A binder for this site has to satisfy several kinds of surface at once. The target, an SDR family oxidoreductase from Pseudomonadota (possibly one domain of it), offers strands whose backbone can pair with a binder loop, a greasy helix face, and two neighboring acids on that same helix. Positively charged side chains sit nearby. Grease alone leaves the charges unanswered, while charge in the wrong place wastes the greasy surface.

The binder is a nanobody. Both the structures and the verdicts below are a prediction model's reading of the interface; nothing here was measured in a lab. Numbering simply counts along each chain, not by an antibody scheme.

Target sequence: MPTMRAQGRGQIINVSSWAGRFDSKAAGPAYMSAKHAVSAMARSLNMEEFRNGIRATALSPGEVATPIMNKRQVPPGPEQLERMLQTSDMEEAFAFLVSLSPRVCVNELVISPTANSAFK

Starting nanobody: QVQLVESGGGLVQAGGSLRLSCAASGFTISDSFLAWYRQAPGKEREWVAAIGSSPGFTRYADSVKGRFTISRDNAKNTVYLQMNSLKPEDTAVYYCNVLLSEGEYLLRSYWGQGTQVTVSA

The predicted pose of the binder on its target:
């Protein structure tokens, strides 16, 4: 927060998650609370810093296929991994955000796999 | 410790070419989302091109498509912007940028100092 503000660069992406925008029992309370706080910080930055031209986005992705998914929990199978968001999907979101005119602020960007495991 | 250093700018006549370099340290460019931006005098900084870690992921602003190519050399930890068919409208300070994770909760932008490109009519 203070470092990004001190740099004065105009665009901030706060990475939250599905659990940071919506409640999720599977995410556990500590993780969910931390991610909700990240989402709230983007909103607060926009309210406080808009006159300085700073734009903050709360980016809330669903499940992303990353190497960390293979470490501690039961790893997803190949079909499940294919249905998750991929790194390239996240990079499309980044490219969208950075390409916009400084006139435009995307306050929240919520993305998920079409086959969203949170919908069970 | 994250550092980006741009070079390769200069004065060139319209129709000419330049290659910009962005030498990175403190992180690995092969795992990163990097971009070039530019800022003309009196204008807001605008995005030009991006390169991601995903194979073949490159994106360009409409104003430079077909003329500019972003690439990287992982062995040198360096990103390039090849600029062909330059126009006076391409005159700007060009900045390299990377989005890096700061823990699990933030992506932060890091910027180089910029390199001046001047395209004369």
């Amino acid at each position: 927060m203070p470092t990004m503000r001190a740099q004065g660069r105009g665009q901030i992406i706060n990475v939250s998650s599905w659990a940071g925008r919506f409640d999720s029992k599977a995410a556990g309370p500590a993780y969910m609370s931390a991610k909700h706080a990240v989402s709230a910080m983007a909103r607060s930055l926009n309210m406080e810093e808009f006159r300085n031209g700073i734009r903050a986005t709360a980016l809330s992705p669903g499940e992303v296929a990353t190497p960390i998914m293979n470490k501690r929990q039961v790893p997803p199978g190949p079909e499940q991994l294919e249905r998750m968001l991929q790194t390239s999907d996240m990079e499309e979101a980044f490219a969208f955000l950075v390409s916009l005119s400084p006139r435009v602020c995307v306050n929240e960007l919520v993305i998920s796999p079409t086959a969203n495991s949170a919908f069970k | 410790q994250v550092q980006l250093v741009e070079s390769g700018g200069g004065l060139v006549q319209a129709g000419g070419s330049l290659r910009l370099s962005c030498a990175a340290s403190g992180f690995t460019i092969s795992d990163s989302f990097l971009a070039w931006y530019r800022q003309a005098p009196g204008k807001e900084r605008e995005w030009v091109a991006a390169i991601g870690s995903s194979p073949g992921f490159t994106r360009y602003a409409d104003s430079v498509k077909g003329r500019f190519t972003i690439s990287r050399d992982n062995a040198k930890n360096t990103v390039y912007l090849q600029m062909n068919s330059l126009k006076p409208e391409d005159t700007a300070v060009y900045y390299c940028n990377v989005l890096l994770s700061e823990g699990e909760y933030l992506l932060r932008s890091y910027w180089g100092q910029g390199t001046q490109v001047t395209v004369s009519a």

At the start, the binder's CDR3 pairs its backbone with the target's I13 and V15. Its CDR2 faces the target's E91 and E92, and F33 in CDR1 rests against the target's F94 and A95. This is the first current lead.

## Trial 1: F33Y and R59S

Would the variant with F33Y and R59S bind the target less well than the current lead? Yes, much less well, by prediction. F33 lies against the target's E91, F94 and A95, while R59 in CDR2 forms a salt bridge with E92. With both substitutions, the model finds no reliable placement for the binder. Serine carries no charge to answer E92, which may be part of the problem, but the pair can't be separated. The lead is unchanged.

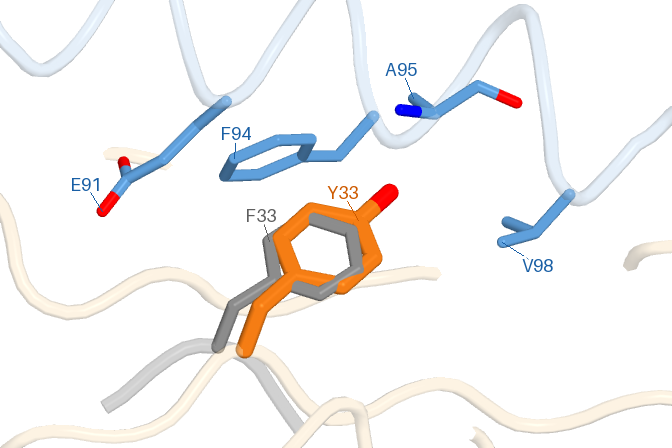
F33Y, with the old side chain in gray, the new one in orange and the target's E91, F94, A95 and V98 in blue. Only one of the repeated predictions is pictured each time, with dashes for its possible hydrogen bonds; the discussion ignores those that don't recur across predictions.

## Trial 2: G52A, Y105N and L107F

After G52A, Y105N and L107F, does binding to the target go down? No, the prediction is that it goes up. In CDR2, A52 packs against the target's E91, which G52 hardly reached. In CDR3, N105 keeps the backbone pairing with V15 and swaps tyrosine's broad packing for an H-bond to K35. F107 keeps its pairing with I13 and its packing on V15 and F94. A small polar side chain probably suits K35, though no single substitution earns the credit. All three carry forward.

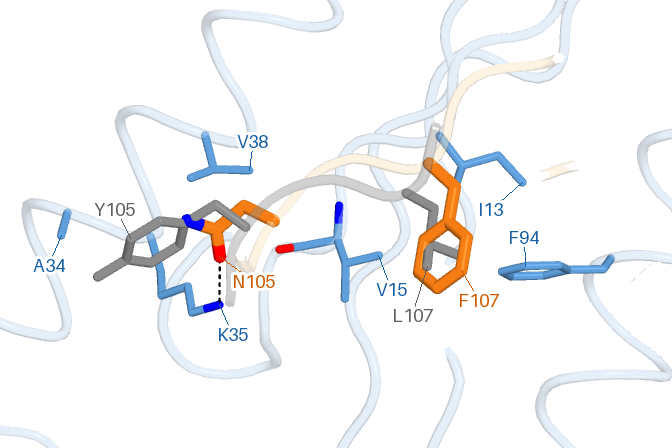
Y105N and L107F beside the target's I13, V15, A34, K35, V38 and F94.

## Trial 3: F57T and R59G

Do F57T and R59G together reduce binding to the target? Yes, and the predicted loss is large. Both residues belong to CDR2: F57 packs on the target's E91, E92 and A95, and R59 holds the salt bridge with E92. The variant has no dependable modelled pose. Glycine has no side chain to offer E92, and threonine is much smaller than phenylalanine, so lost contact is a likely reason. The lead keeps F57 and R59.

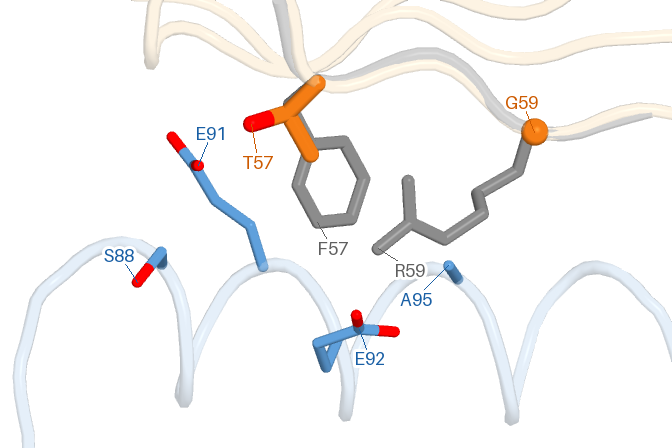
F57T and R59G laid onto the earlier design's pose, with the target's S88, E91, E92 and A95.

## Trial 4: F57Y, N105R and R108Y

Is binding to the target worse or better with F57Y, N105R and R108Y? Much worse, the model predicts. Y57 still packs on E91 and E92 and even adds an H-bond to their backbone, and Y108 still touches M4. R105 keeps the backbone pairing with V15 but loses the H-bond to K35 and the packing on V38. Placing a positive charge near the target's lysine may hurt, though the other two substitutions could share the blame. None is kept.

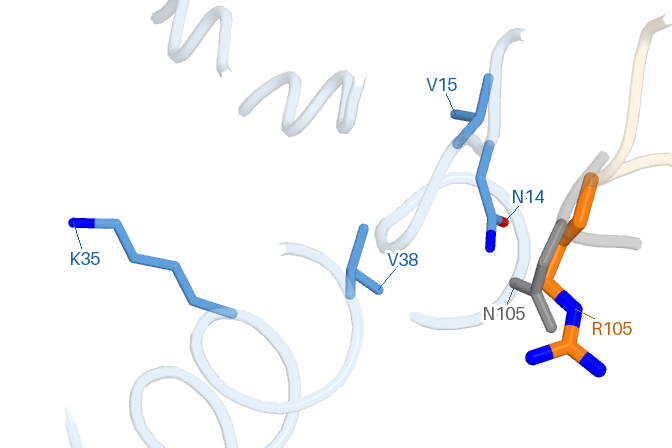
N105R near the target's N14, V15, K35 and V38.

## Trial 5: F107L and R108V

Is the F107L and R108V pair an upgrade over the current lead for binding? No, it's a predicted sideways move. L107 keeps the backbone pairing with I13 and the packing on V15 and F94, and adds side-chain packing on I13. V108 still rests on the target's M4, as R108 did. One greasy side chain replacing another at 107 plausibly explains the small effect. The lead retains F107 and R108.

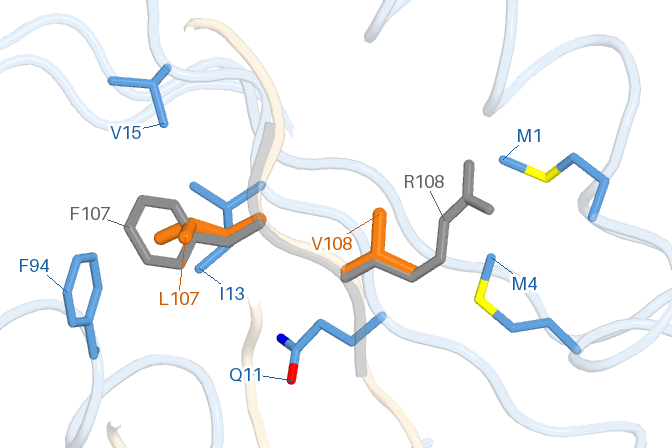
F107L and R108V among the target's M1, M4, Q11, I13, V15 and F94.

## Trial 6: F57Q and F107Q

Up, down or flat: how do F57Q and F107Q affect binding? Down, and steeply, in the prediction. F57 covers the target's E91, E92 and A95 from CDR2; F107 packs on V15 and F94 from CDR3. With glutamine at both positions, no trustworthy pose emerges. Polar side chains are probably a poor match for the greasy V15 and F94, but the double change hides each one's share. Both phenylalanines stay.

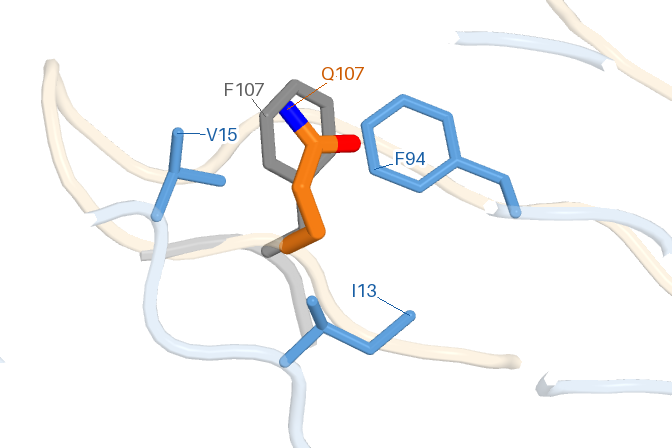
F107Q facing the target's I13, V15 and F94.

## Trial 7: S54K and R59D

Would a variant carrying S54K and R59D bind the target less well than the current lead? Yes, far less well, according to the model. In CDR2, S54 H-bonds to the target's E91 through both backbone and side chain, and R59 pairs with E92. The changed binder has no settled pose. D59 would bring a negative charge towards an acid, a likely source of repulsion, while the effect of K54 remains unresolved. The lead stands.

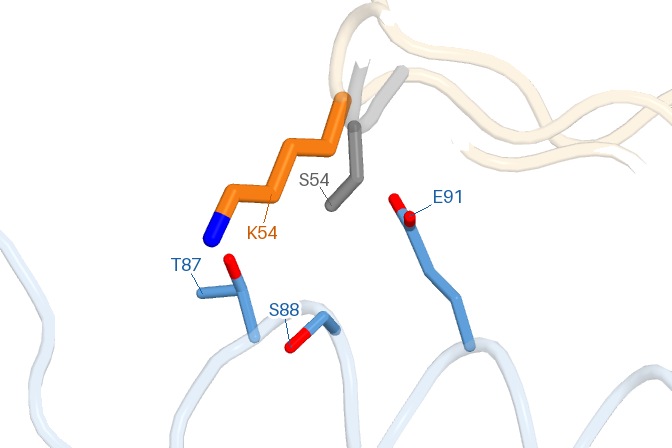
S54K near the target's T87, S88 and E91.

## Trial 8: N105Y and F107H

With N105Y and F107H in CDR3, is binding to the target expected to go down? Yes, it goes down. Y105 keeps the backbone pairing with V15 and the packing on V38 but gives up the H-bond to K35. H107 still pairs with I13 and touches F94, yet no longer packs on V15. Histidine's greater polarity may suit this greasy spot less well, although the tyrosine could matter too. Neither substitution is adopted.

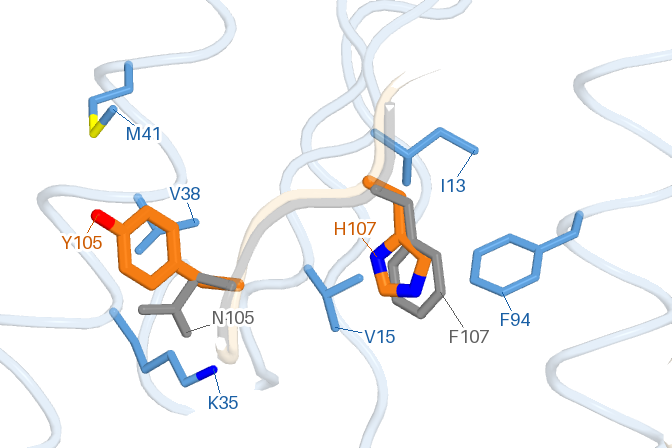
N105Y and F107H with the target's I13, V15, K35, V38, M41 and F94.

## Trial 9: F57L, N105Y and R108P

Do F57L, N105Y and R108P reduce binding to the target? Yes, by a wide margin in the prediction. L57 still packs on E91 and E92, and also on S88, but leaves A95. Y105 again lacks the H-bond to K35, while P108 touches both M4 and I12. The lost polar contact at K35 may contribute, but the surviving contacts don't account for so large a drop. The lead is untouched.

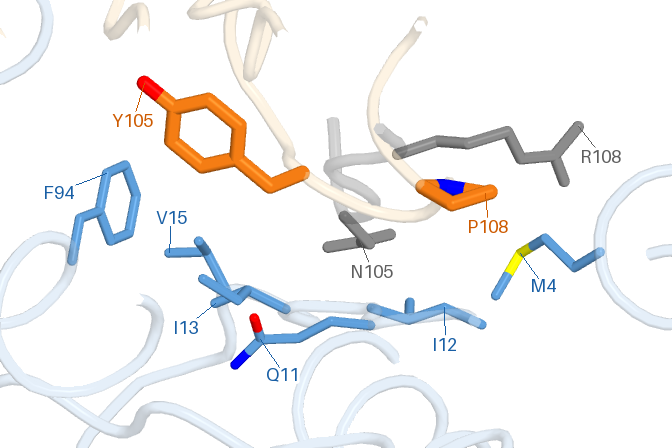
N105Y and R108P, with the old binder laid onto the new pose and the target's M4, Q11, I12, I13, V15 and F94.

## Trial 10: A52G, S101R and N105Y

Is binding to the target worse or better with A52G, S101R and N105Y? Worse, the model says. G52 gives up most of the contact with E91, and position 101 in CDR3 has no steady target contact before or after. Y105 packs on A34 and V38 but loses both the backbone pairing with V15 and the H-bond to K35. Those lost H-bonds are a plausible reason, with A52G a possible partner. A52, S101 and N105 remain.

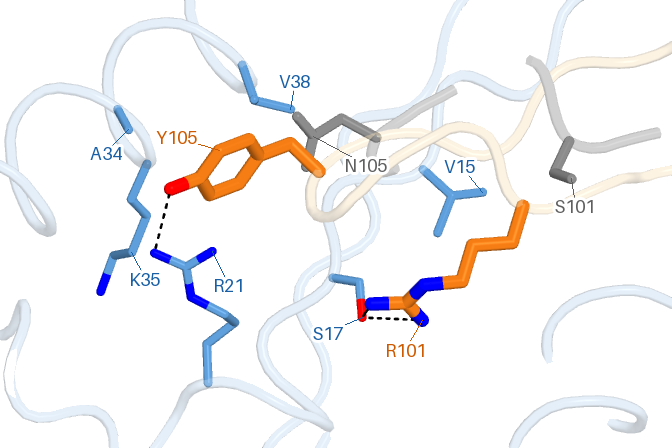
N105Y and S101R near the target's V15, S17, R21, A34, K35 and V38.

## Trial 11: F107L and S109D

Is the pair F107L and S109D an upgrade over the current lead for binding? Yes, it's a predicted upgrade. L107 holds the pairing with I13 and packs on I13, V15 and F94. At the end of CDR3, D109 keeps serine's H-bonds to the backbone of the target's Q11 and adds packing on G10. The larger side chain at 109 may help by reaching more of the strand, but the gain belongs to the pair. Both enter the lead.

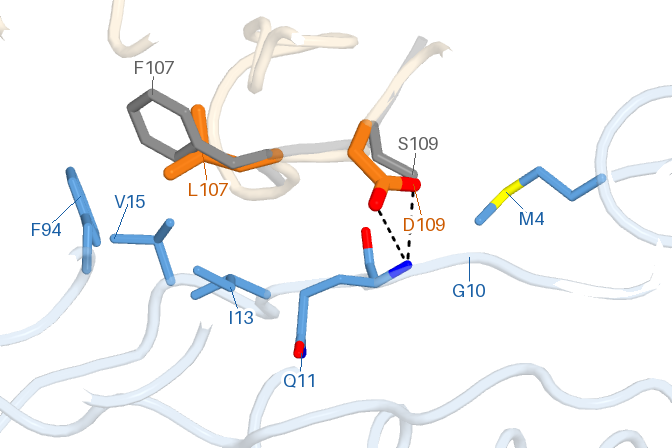
F107L and S109D with the target's M4, G10, Q11, I13, V15 and F94.

## Trial 12: A52G, N105Y and R108A

Up, down or flat: what do A52G, N105Y and R108A do to binding? Down, by a large predicted amount. G52 scarcely meets E91, and A108 only grazes M4, Q11 and I12. Y105 keeps its pairing with V15 and packs on K35 and V38, without the H-bond to K35. Smaller side chains at 52 and 108 probably leave less contact, but the three effects are entangled. The lead keeps A52, N105 and R108.

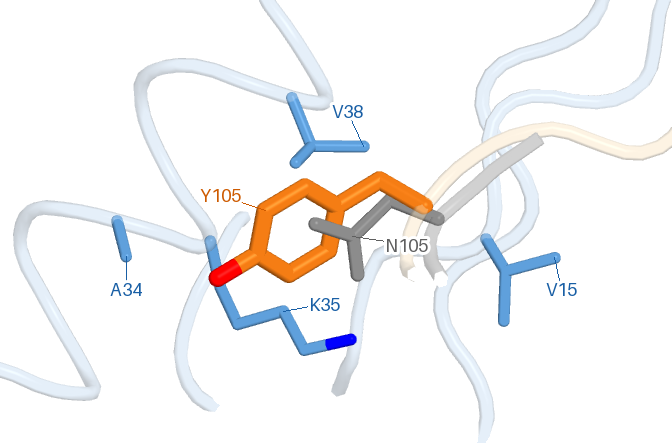
N105Y near the target's V15, A34, K35 and V38.

## Trial 13: L107I and R108E

Would the L107I and R108E variant bind the target less well than the current lead? No, it is predicted to bind better. I107 retains leucine's backbone pairing with I13 and its packing on I13, V15 and F94. E108 packs on M4, just as R108 did. The listed contacts therefore don't explain the gain, nor do they show which substitution brings it. I107 and E108 both join the lead.

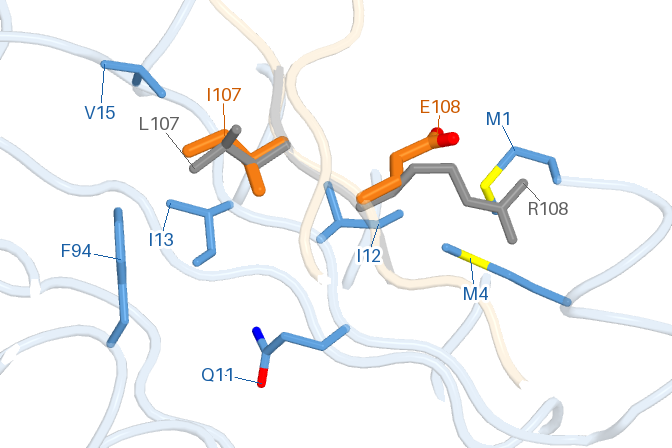
L107I and R108E among the target's M1, M4, Q11, I12, I13, V15 and F94.

## Trial 14: N105Y, I107L and D109G

After N105Y, I107L and D109G, is binding to the target going down? Yes, far down, in the model's view. L107 preserves every contact of I107. Y105 loses the H-bond to K35, and G109 loses the H-bonds to Q11 and the packing on G10. Removing polar contacts at both ends of this stretch is a reasonable explanation, though not a proven one. The lead holds on to N105, I107 and D109.

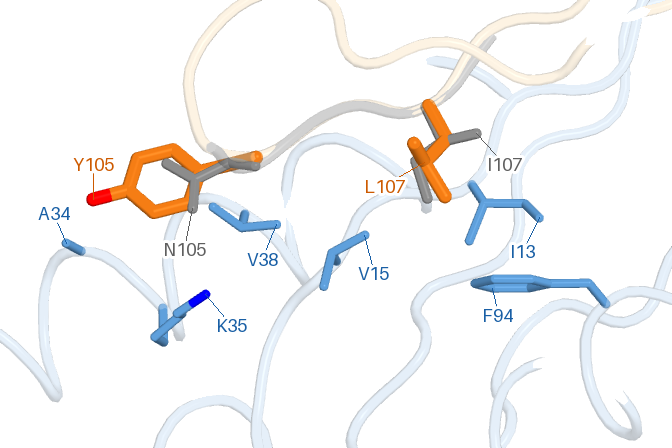
I107L and N105Y with the target's I13, V15, A34, K35, V38 and F94.

## Trial 15: L99I and I107F

Do L99I and I107F reduce binding to the target? Yes, and the predicted reduction is large. In CDR3, I99 still packs on F94 and adds I13. F107 keeps the pairing with I13 and the packing on V15 and F94, losing only its side-chain packing on I13. Contacts this similar don't explain the size of the fall. L99 and I107 stay in place.

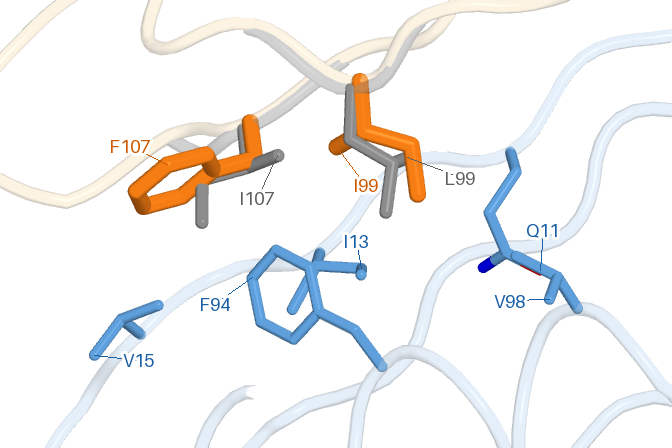
I107F and L99I near the target's Q11, I13, V15, F94 and V98.

## Trial 16: S54M and E108M

Is binding to the target worse or better with S54M and E108M? Neither; it is predicted to be about unchanged. M54 abandons S54's H-bonds to E91 and packs on T87 and S88 instead, while S53 loses its backbone H-bond to E91. M108 still packs on M4. New greasy contact may offset the lost H-bonds, though the pair leaves that open. The lead keeps S54 and E108.

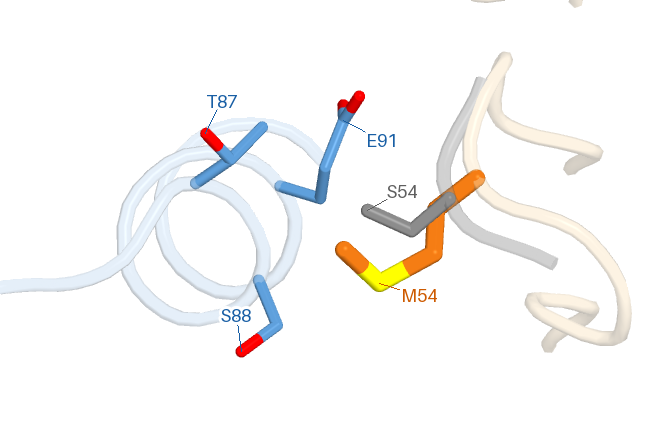
S54M beside the target's T87, S88 and E91.

## The final design

The overall best is the design from trial 13, predicted to bind far better than the start. It carries G52A, Y105N, L107I, R108E and S109D.

Final nanobody: QVQLVESGGGLVQAGGSLRLSCAASGFTISDSFLAWYRQAPGKEREWVAAIASSPGFTRYADSVKGRFTISRDNAKNTVYLQMNSLKPEDTAVYYCNVLLSEGENLIEDYWGQGTQVTVSA

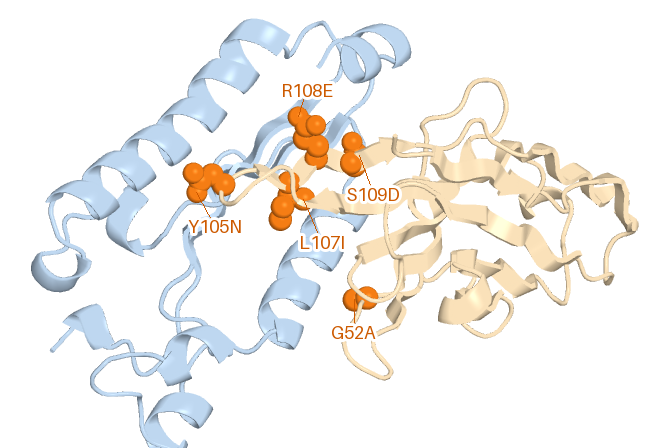
The whole final complex, with the target in pale blue, the binder in pale orange and the side chains that differ from the start as orange spheres.

## What this target wants from a binder

The predictions favor a CDR3 that pairs its backbone with the target's Q11, I13 and V15 while its side chains do different jobs. Position 105 suits a small polar asparagine that can H-bond to K35; arginine and every return to tyrosine came in losing combinations. Position 107 wants grease against I13, V15 and F94. Isoleucine is in the best design, leucine is workable, and phenylalanine's record is mixed; glutamine and histidine appeared only in losing sets. Aspartate looks useful at 109, beside G10 and Q11, and glutamate at 108, though each arrived with a partner.

In CDR2, keep a positive charge at 59 for E92: serine, glycine and aspartate there all accompanied large predicted losses. Keep F57 as well, since no replacement helped, and prefer alanine to glycine at 52. Position 54 is less clear, because methionine was tolerated alongside E108M. F33 and L99 supply greasy contact with F94, and their replacements fared badly, but never alone.

Above all, avoid polar side chains against the greasy patch, negative charge facing E92 and positive charge beside K35. Keeping a contact is no guarantee either: several variants preserved most of theirs and were still predicted to bind far less well.